Shaping a minibinder against a DUF3991 domain-containing protein

The target is a DUF3991 domain-containing protein from Bacilli, and the sequence used here may be just one domain of it.

Target sequence: MAQTIMECSYGEAVRFLTGKEISKFDQTLIPKREFSYKLKDVSNPIAMRGYLKNQRQLSDETIDYFINQGVLSQANFKDRGAEYYAPVIVFKHFDSTHKMQGMALQGTQNDFNLYPERGKLKKILGTDSIAVL

Starting binder, 94 residues: HEEEEEEEEAEEEEEAFMALLARLASSPNSKKQAALIRLGNMYKQSMEALSKIDDEKKQRRITRDFYKLMRDKAEIILAAIEDDDDDDEEEEEH

Modelled complex:
């Protein structure tokens, strides 16, 4: 096969490395149930900014970009087994019609009693197969 | 030179993410193959959105940081795979 097509972007290299057309397989994983977002986004996501800046060395510019795209927010969340609400990062997952189909939740605080292996909440609800970010 | 360092950092972050995808692609585990597909779709759609940033320096900075977020997303997805056989209730209670 001609290797000259491999001088494309790294994104095209990922598709080549997998040997698959990613978008076609993803369609079989799209859920048919409706997702209902029930968390309340906070207006000043201080815990999320602190986490992303301090733990991941992201710039405020990047954080603001993804907040403005509507894919990042902070909410207070009470996980199963917790005695408290804690601030979490919400990665929102939208379909091509901009309807929310799921989310990923990332805890911003350690709790090794509740999360012995990971220390923080990591959870996915709905689907992430069609998300931006 | 700062621009060269930023470009090197972006390339390093991209390589780290691509190595993760390659590792998932080499696994015979069907759940990890499904994770690869999910990450690939997120990556493709995210890069399309990022390509529309009209300031080249801003685009490079945000793209470098994007790969850091994609690694966080991969960790969340892999954690969900490990918890797959646990049918926890949804977080609707208050």
């Amino acid at each position: 096969m001609a290797q000259t097509i491999m001088e494309c972007s790294y994104g095209e290299a990922v598709r080549f490395l997998t040997g698959k057309e990613i978008s076609k397989f993803d369609q079989t994983l799209i859920p048919k149930r409706e997702f209902s977002y029930k968390l309340k986004d906070v207006s000043n996501p201080i815990a999320m900014r602190g986490y992303l800046k301090n733990q991941r060395q992201l710039s405020d510019e990047t954080i603001d970009y993804f907040i403005n795209q509507g894919v990042l927010s902070q909410a207070n969340f009470k996980d199963r087994g917790a005695e408290y609400y804690a601030p979490v990062i919400v990665f929102k997952h939208f379909d091509s019609t901009h309807k929310m189909q799921g989310m990923a939740l990332q805890g911003t605080q350690n709790d090794f009693n509740l999360y012995p292996e990971r220390g923080k909440l990591k959870k996915i609800l709905g689907t992430d197969s069609i998300a931006v970010l | 030179h700062e621009e060269e360092e930023e470009e090197e950092e972006a390339e390093e972050e991209e390589e780290a993410f691509m190595a993760l995808l390659a590792r998932l692609a080499s696994s015979p585990n069907s759940k990890k193959q499904a994770a690869l597909i999910r990450l690939g779709n997120m990556y493709k759609q995210s890069m399309e959105a990022l390509s529309k940033i009209d300031d080249e320096k801003k685009q490079r900075r945000i793209t470098r940081d994007f790969y850091k977020l994609m690694r966080d997303k991969a960790e969340i997805i892999l954690a969900a795979i490990e918890d797959d056989d646990d049918d926890d209730e949804e977080e609707e209670e208050h």

The site spans helices and strands of the target. Its nonpolar side chains include Leu58, Tyr65, Phe66, Phe91 and Ile124, with His93 nearby and the charged Arg56, Glu61 and Arg118 also within reach. The starting binder meets it mainly through helices 2 and 3. All structures and outcomes here are computed predictions, not measurements. Each trial mutates the binder and is compared with the best design so far.

Trial 1 makes the mutation Lys73Gln in helix 3, and the modelled interaction gets stronger. The lysine touches the target's Phe91, Ala104 and Leu133, with hydrogen bonds to His93 and the Leu133 backbone. Glutamine keeps only the Phe91 contact and the His93 bond, while the binder shifts and its Arg38 also reaches His93. A neutral amide probably costs less to bury beside an aromatic ring than a charge does. Gln73 is carried forward.

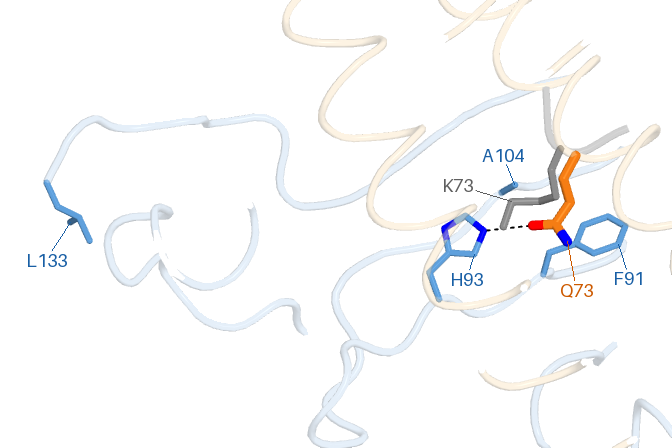
Lys73Gln beside the target's Phe91, His93, Ala104 and Leu133, with the old side chain gray, the new one orange and target residues blue. Throughout, dashed lines are the polar contacts of just the one model drawn; the discussion ignores those that don't recur across predictions.

Trial 2 pairs Gln33Met in helix 2 with Glu89Ile in helix 4, leaving the modelled interaction essentially unchanged. Position 33 trades the target's Phe25 for a nonpolar group of Ile5, Met6, Phe16 and Ile130, while position 89 loses its salt bridge to the target's Arg80. Gain and loss may cancel, or both may matter little. Neither mutation is kept.

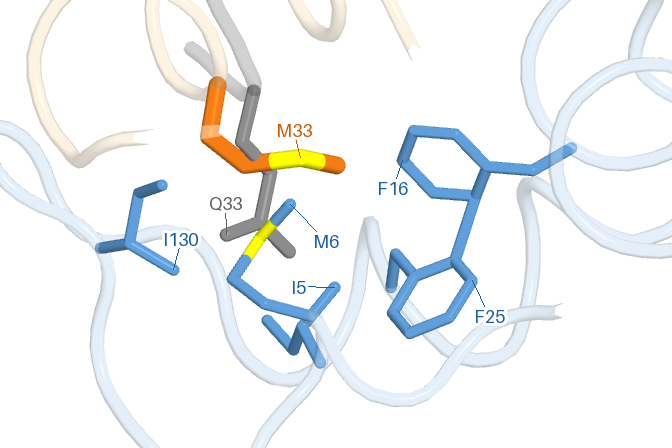
Gln33Met with the target's Ile5, Met6, Phe16, Phe25 and Ile130.

In trial 3, Lys58Phe in helix 3 makes no real difference to the modelled interaction. Like the lysine, the ring lies against the target's Glu61, and it also reaches Tyr65. However, the binder moves and its Ile77 leaves the target's Ile124, so the added contact may be offset. Lys58 stays.

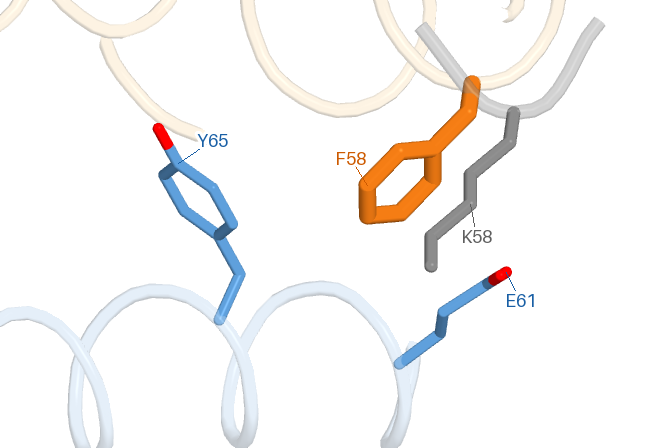
Lys58Phe near the target's Glu61 and Tyr65.

Trial 4 combines Leu21Ile in helix 1 with Asp65Val in helix 3, and the modelled interaction becomes far weaker. Before the change, Leu21 touches the target's Leu17, while Asp65 rests against the target's Leu58 and Thr62 and hydrogen-bonds to the latter. Afterwards the binder cannot be placed reliably, so there are no new contacts to compare. Valine cannot make that bond, and both new residues are β-branched and less suited to helices, but either mutation could be responsible. Both are discarded.

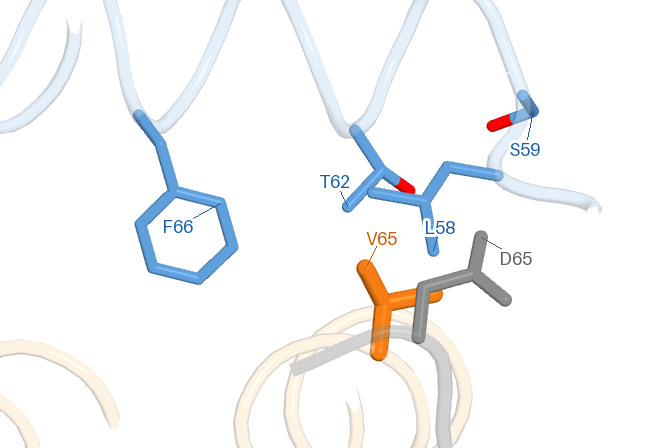
Asp65Val with the target's Leu58, Ser59, Thr62 and Phe66.

With Ser26Leu in helix 1, trial 5 leaves the modelled interaction about where it was. Serine touches the target's Met6, whereas leucine finds no lasting partner as the binder shifts. This position appears to contribute little, and the serine remains.

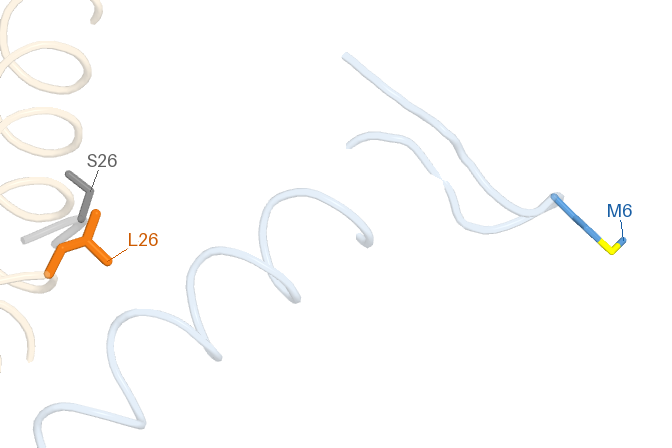
Ser26Leu and the target's Met6.

Trial 6 introduces Met42Phe in helix 2 and Phe66Glu in helix 3. The modelled interaction holds level. Phe42 meets the same target residues as methionine, Val71 and His93, and Glu66 still lies against the target's own Phe66. Contacts elsewhere are both gained and lost, and they do not explain why a charge is tolerated beside that ring. The pair is set aside.

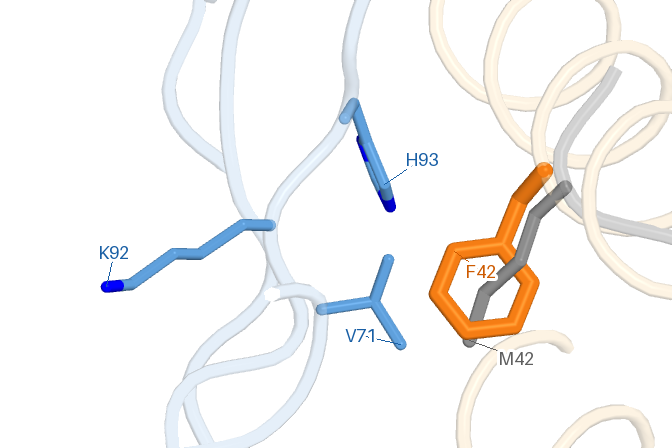
Met42Phe beside the target's Val71, Lys92 and His93.

Trial 7 tests Leu50Gln in helix 2 with Ile62Phe in helix 3, and the modelled interaction weakens. Glutamine loses the leucine's contact with the target's Tyr65, while Phe62 touches the same Thr62, Tyr65 and Phe66 of the target as isoleucine did. The binder's Ile53 also leaves Tyr65, and its Gln45 loses hydrogen bonds to the target backbone. Poorer nonpolar cover of Tyr65 or crowding by the new ring could explain the decline. Neither mutation is retained.

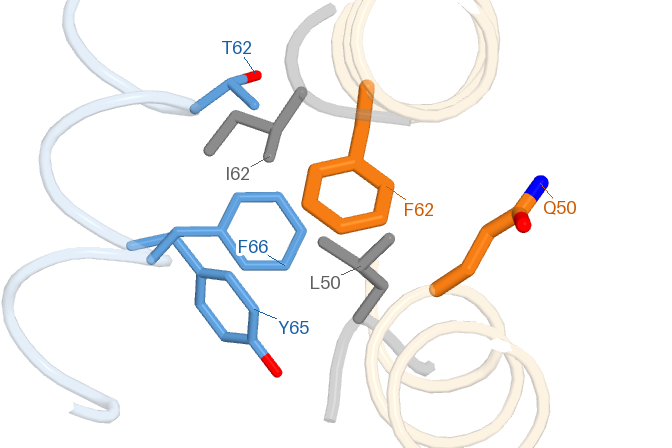
Leu50Gln and Ile62Phe with the target's Thr62, Tyr65 and Phe66.

In trial 8, Arg38Asn and Met42Trp, both in helix 2, strengthen the modelled interaction. Asparagine still touches the target's His93 but gives up the arginine's contacts with Gln101 and Gly102 and its hydrogen bonds to His93 and the Thr127 backbone. Tryptophan keeps the methionine's partners on the target, Val71 and His93, adds Phe66 and Phe91, and hydrogen-bonds to the backbone at Val71 and Lys92. Its broad ring plausibly fills this largely nonpolar patch, perhaps helped by a smaller neighbour, though the two effects cannot be separated. Both mutations are carried forward.

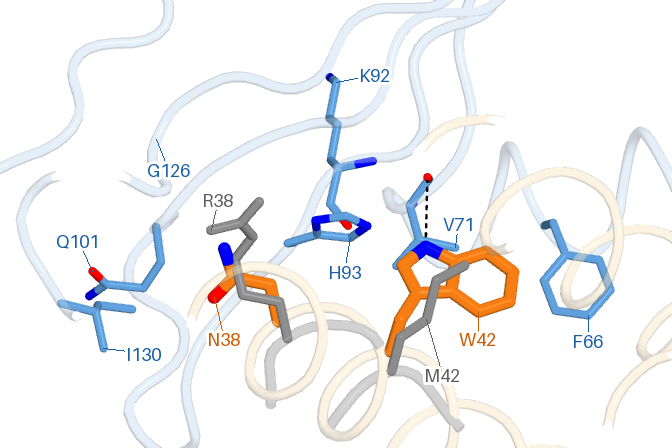
Arg38Asn and Met42Trp among target residues including Phe66, Val71, Lys92, His93 and Gln101.

Trial 9 changes helix 3 with Leu69Val and Ile76Tyr, and the modelled interaction weakens sharply. The shorter valine keeps the target's Leu58 and Phe91 but no longer reaches Leu52 or Phe66. Tyrosine abandons the isoleucine's seat against the target's Phe91, Ala104 and Gln106, touching only Arg118 and Lys122. One side chain seems too small and the other too bulky, although their shares of the loss are unknown. Leu69 and Ile76 stay.

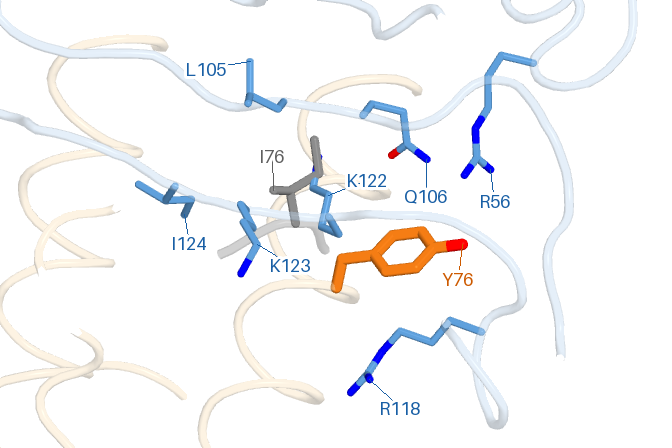
Ile76Tyr with target residues including Gln106, Arg118, Lys122 and Ile124.

Trial 10 brings Ala22Glu in helix 1 together with Ala35Val in helix 2, giving a weaker modelled interaction. Position 22, previously without a stable partner, forms a salt bridge with the target's Lys20. Position 35 goes from grazing the target's Ile124 and Thr127 to touching Ser129. The binder shifts, and its Trp42 loses the bond to the target's Val71 backbone, so the new contacts may come at the price of a poorer overall fit. Both alanines are kept.

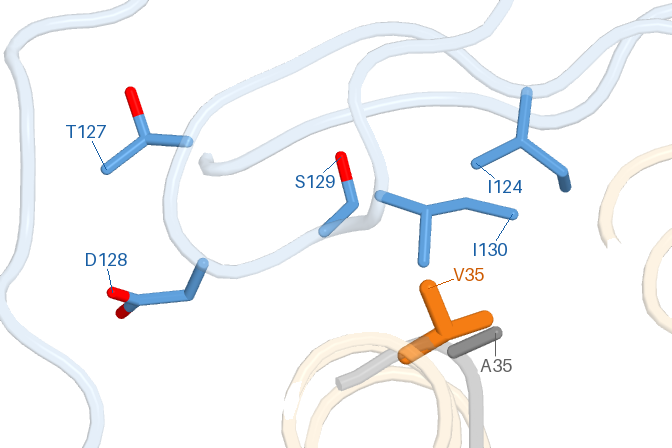
Ala35Val near the target's Ile124, Thr127 and Ser129.

Asn41Trp in helix 2, the mutation in trial 11, has little effect on the modelled interaction. Asparagine only brushes the target's Phe94 and Asp95, whereas tryptophan lies against both and reaches Asp26 and Gln101. These partners are mostly polar, and the neighbouring Trp42 loses its bond to the target's Lys92 backbone, which may explain why the extra bulk earns nothing. Asn41 remains.

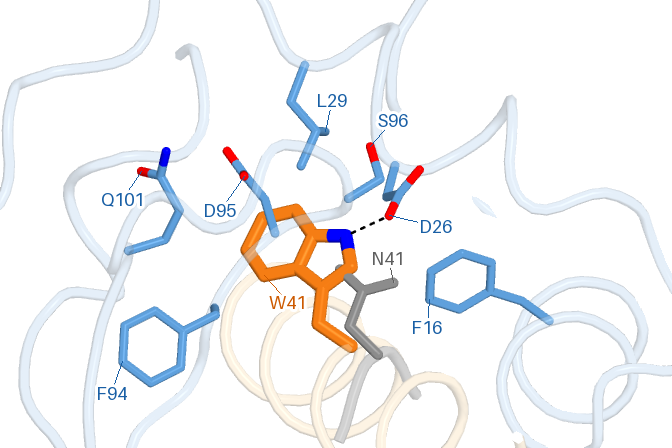
Asn41Trp with target residues including Asp26, Phe94, Asp95 and Gln101.

Trial 12 makes Gln33Arg in helix 2 and Asp83Glu in helix 3, and the modelled interaction is much the same. Arg33 exchanges contact with the target's Phe25 for a salt bridge to Asp26, while Glu83 preserves the aspartate's salt bridge to the target's Arg118. Position 33 looks permissive, and either acid seems to serve at 83. Neither change is adopted.

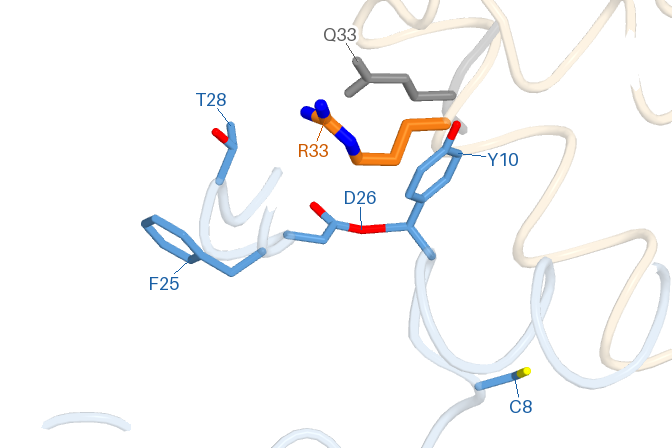
Gln33Arg near the target's Phe25 and Asp26.

In trial 13, Leu50Ile in helix 2 accompanies Gln73Lys in helix 3. The modelled interaction gets much weaker. Ile50 stays against the target's Tyr65, with a backbone hydrogen bond to it. Lys73 keeps the glutamine's links to the target's Phe91 and His93 and presses closer to the histidine, while the binder's Trp42 loses contact with the target's Phe66 and His93 and its bond to Val71. In line with trial 1, the lysine is the likelier cause, perhaps because it displaces the tryptophan. Both mutations are dropped.

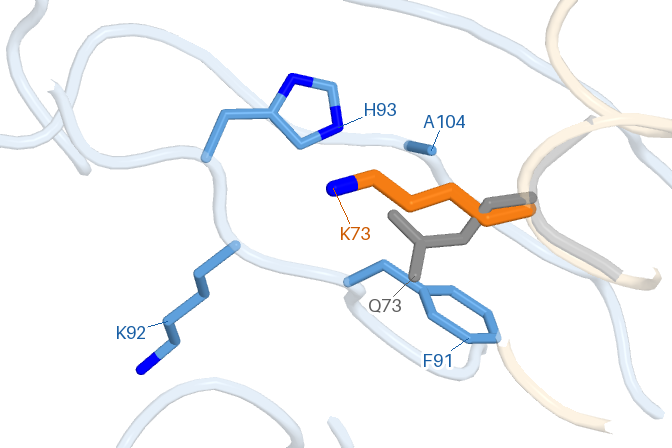
Gln73Lys beside the target's Phe91, Lys92, His93 and Ala104.

Trial 14 joins Trp42Tyr in helix 2 to Ile53Thr in the following loop, with no clear change in the modelled interaction. Tyrosine touches the target's Val71, Phe91, Lys92 and His93, but lacks the tryptophan's Phe66 contact and backbone hydrogen bonds. Threonine only skims the target's Tyr65, where isoleucine sat firmly. The lost contacts therefore seem dispensable, at least in this combination. Trp42 and Ile53 stay.

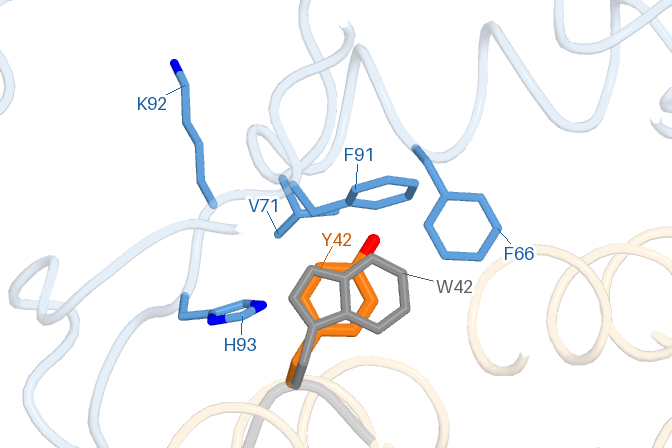
Trp42Tyr with the target's Phe66, Val71, Phe91, Lys92 and His93.

Trial 15 combines Leu50Ile in helix 2 with Lys58Leu in helix 3, and the modelled interaction is neither stronger nor weaker. Ile50 again holds the target's Tyr65 and adds the backbone hydrogen bond, while Leu58 takes over the lysine's contact with the target's Glu61. Since isoleucine is tolerated here, the loss in trial 13 points more firmly to Lys73. The best design so far is unchanged.

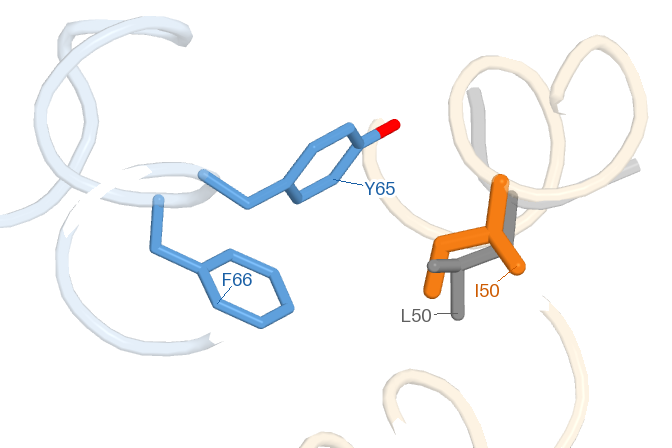
Leu50Ile near the target's Tyr65 and Phe66.

Trial 16 applies Lys31Arg in helix 2 and Arg71Gln in helix 3, and the modelled interaction grows stronger. Arginine keeps the lysine's contact with the target's Ile124 and adds a hydrogen bond to its backbone. Gln71 hydrogen-bonds to the target's Arg56, where Arg71 had no consistent partner. Either bond may help, as may removing a positive charge near Arg56. Both mutations are carried forward.

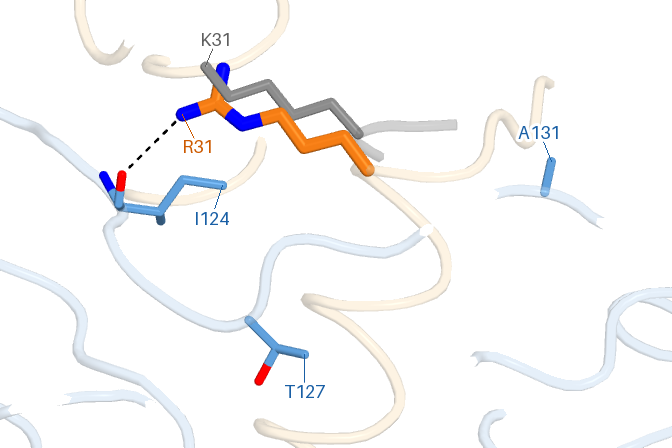
Lys31Arg with the target's Ile124, Thr127 and Ala131.

In trial 17, Asn38Arg in helix 2 and Gln73Pro in helix 3 make the modelled interaction far weaker. Arg38 keeps the asparagine's contact with the target's His93 and adds Gly126. Proline still touches the target's Phe91 but loses the His93 hydrogen bond, and the binder's Trp42 slips away from the target's Phe66 and its bond to Val71. Proline may distort the helix, and arginine, tolerated earlier beside Met42, may crowd the tryptophan. Neither is kept.

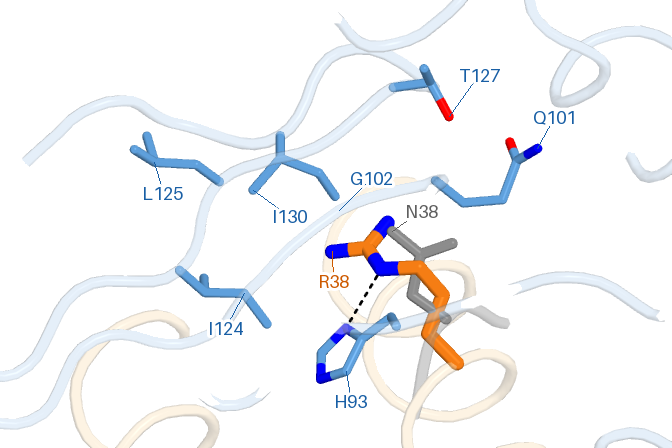
Asn38Arg among target residues including His93, Gln101, Gly102 and Thr127.

Trial 18 tries Lys44Arg in helix 2, and the modelled interaction stays about the same. Lysine lies against the target's Tyr10, whereas arginine touches Leu17 and Thr18 and hydrogen-bonds to the Leu17 backbone. This looks like an even exchange, and Lys44 remains.

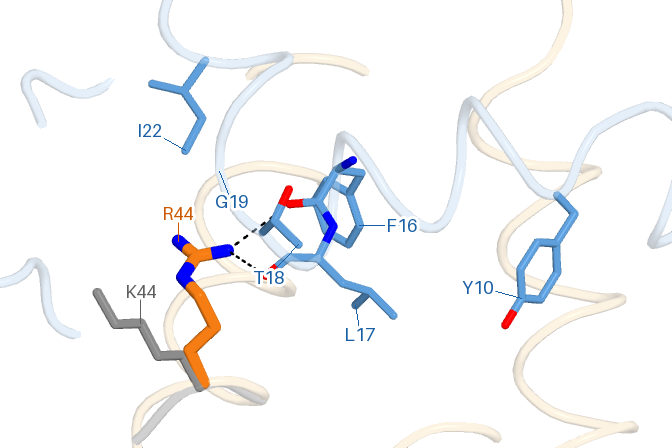
Lys44Arg near the target's Tyr10, Leu17 and Thr18.

The best design overall is the one from trial 16, carrying Lys31Arg, Arg38Asn, Met42Trp, Arg71Gln and Lys73Gln. Its modelled interaction is far stronger than that of the starting binder, and its interface is predicted with confidence.

Final sequence: HEEEEEEEEAEEEEEAFMALLARLASSPNSRKQAALINLGNWYKQSMEALSKIDDEKKQRRITRDFYKLMQDQAEIILAAIEDDDDDDEEEEEH

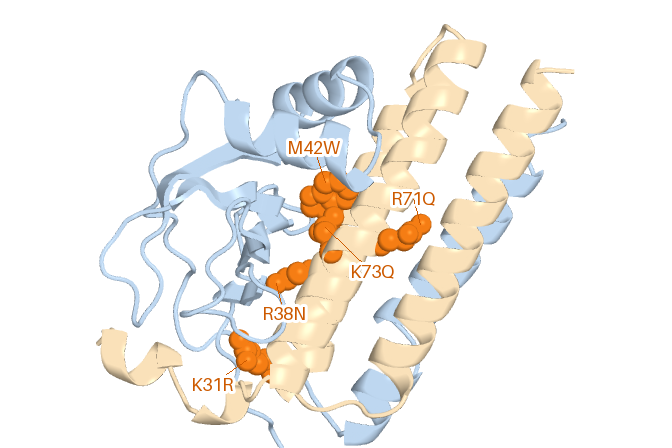
The final complex, with the target pale blue, the binder pale orange and side chains that differ from the start as orange spheres.

The predictions favor a binder that covers the target's nonpolar patch around Phe66, Val71 and Phe91 and offers neutral polar groups to His93. That means tryptophan or tyrosine at binder position 42, a compact asparagine at 38 and, on the most direct evidence, glutamine at 73. They also favor keeping the binder's aliphatic Leu69 and Ile76 against the target's Phe91, and Ile62 with leucine or isoleucine at 50 against its Tyr65, though these positions were changed only in pairs.

Around that core, the favored design matches polar partners: Asp65 with the target's Thr62, Gln71 and Asp72 with its Arg56, an acid at 83 with its Arg118, and Arg31 with its Ile124 backbone. Extra bulk at binder positions 26, 41 and 58 brings no predicted benefit. The predictions argue against lysine at 73 and, less certainly because each came with a second mutation, against proline at 73, valine at 65 or 69, tyrosine at 76, and glutamine at 50 or phenylalanine at 62.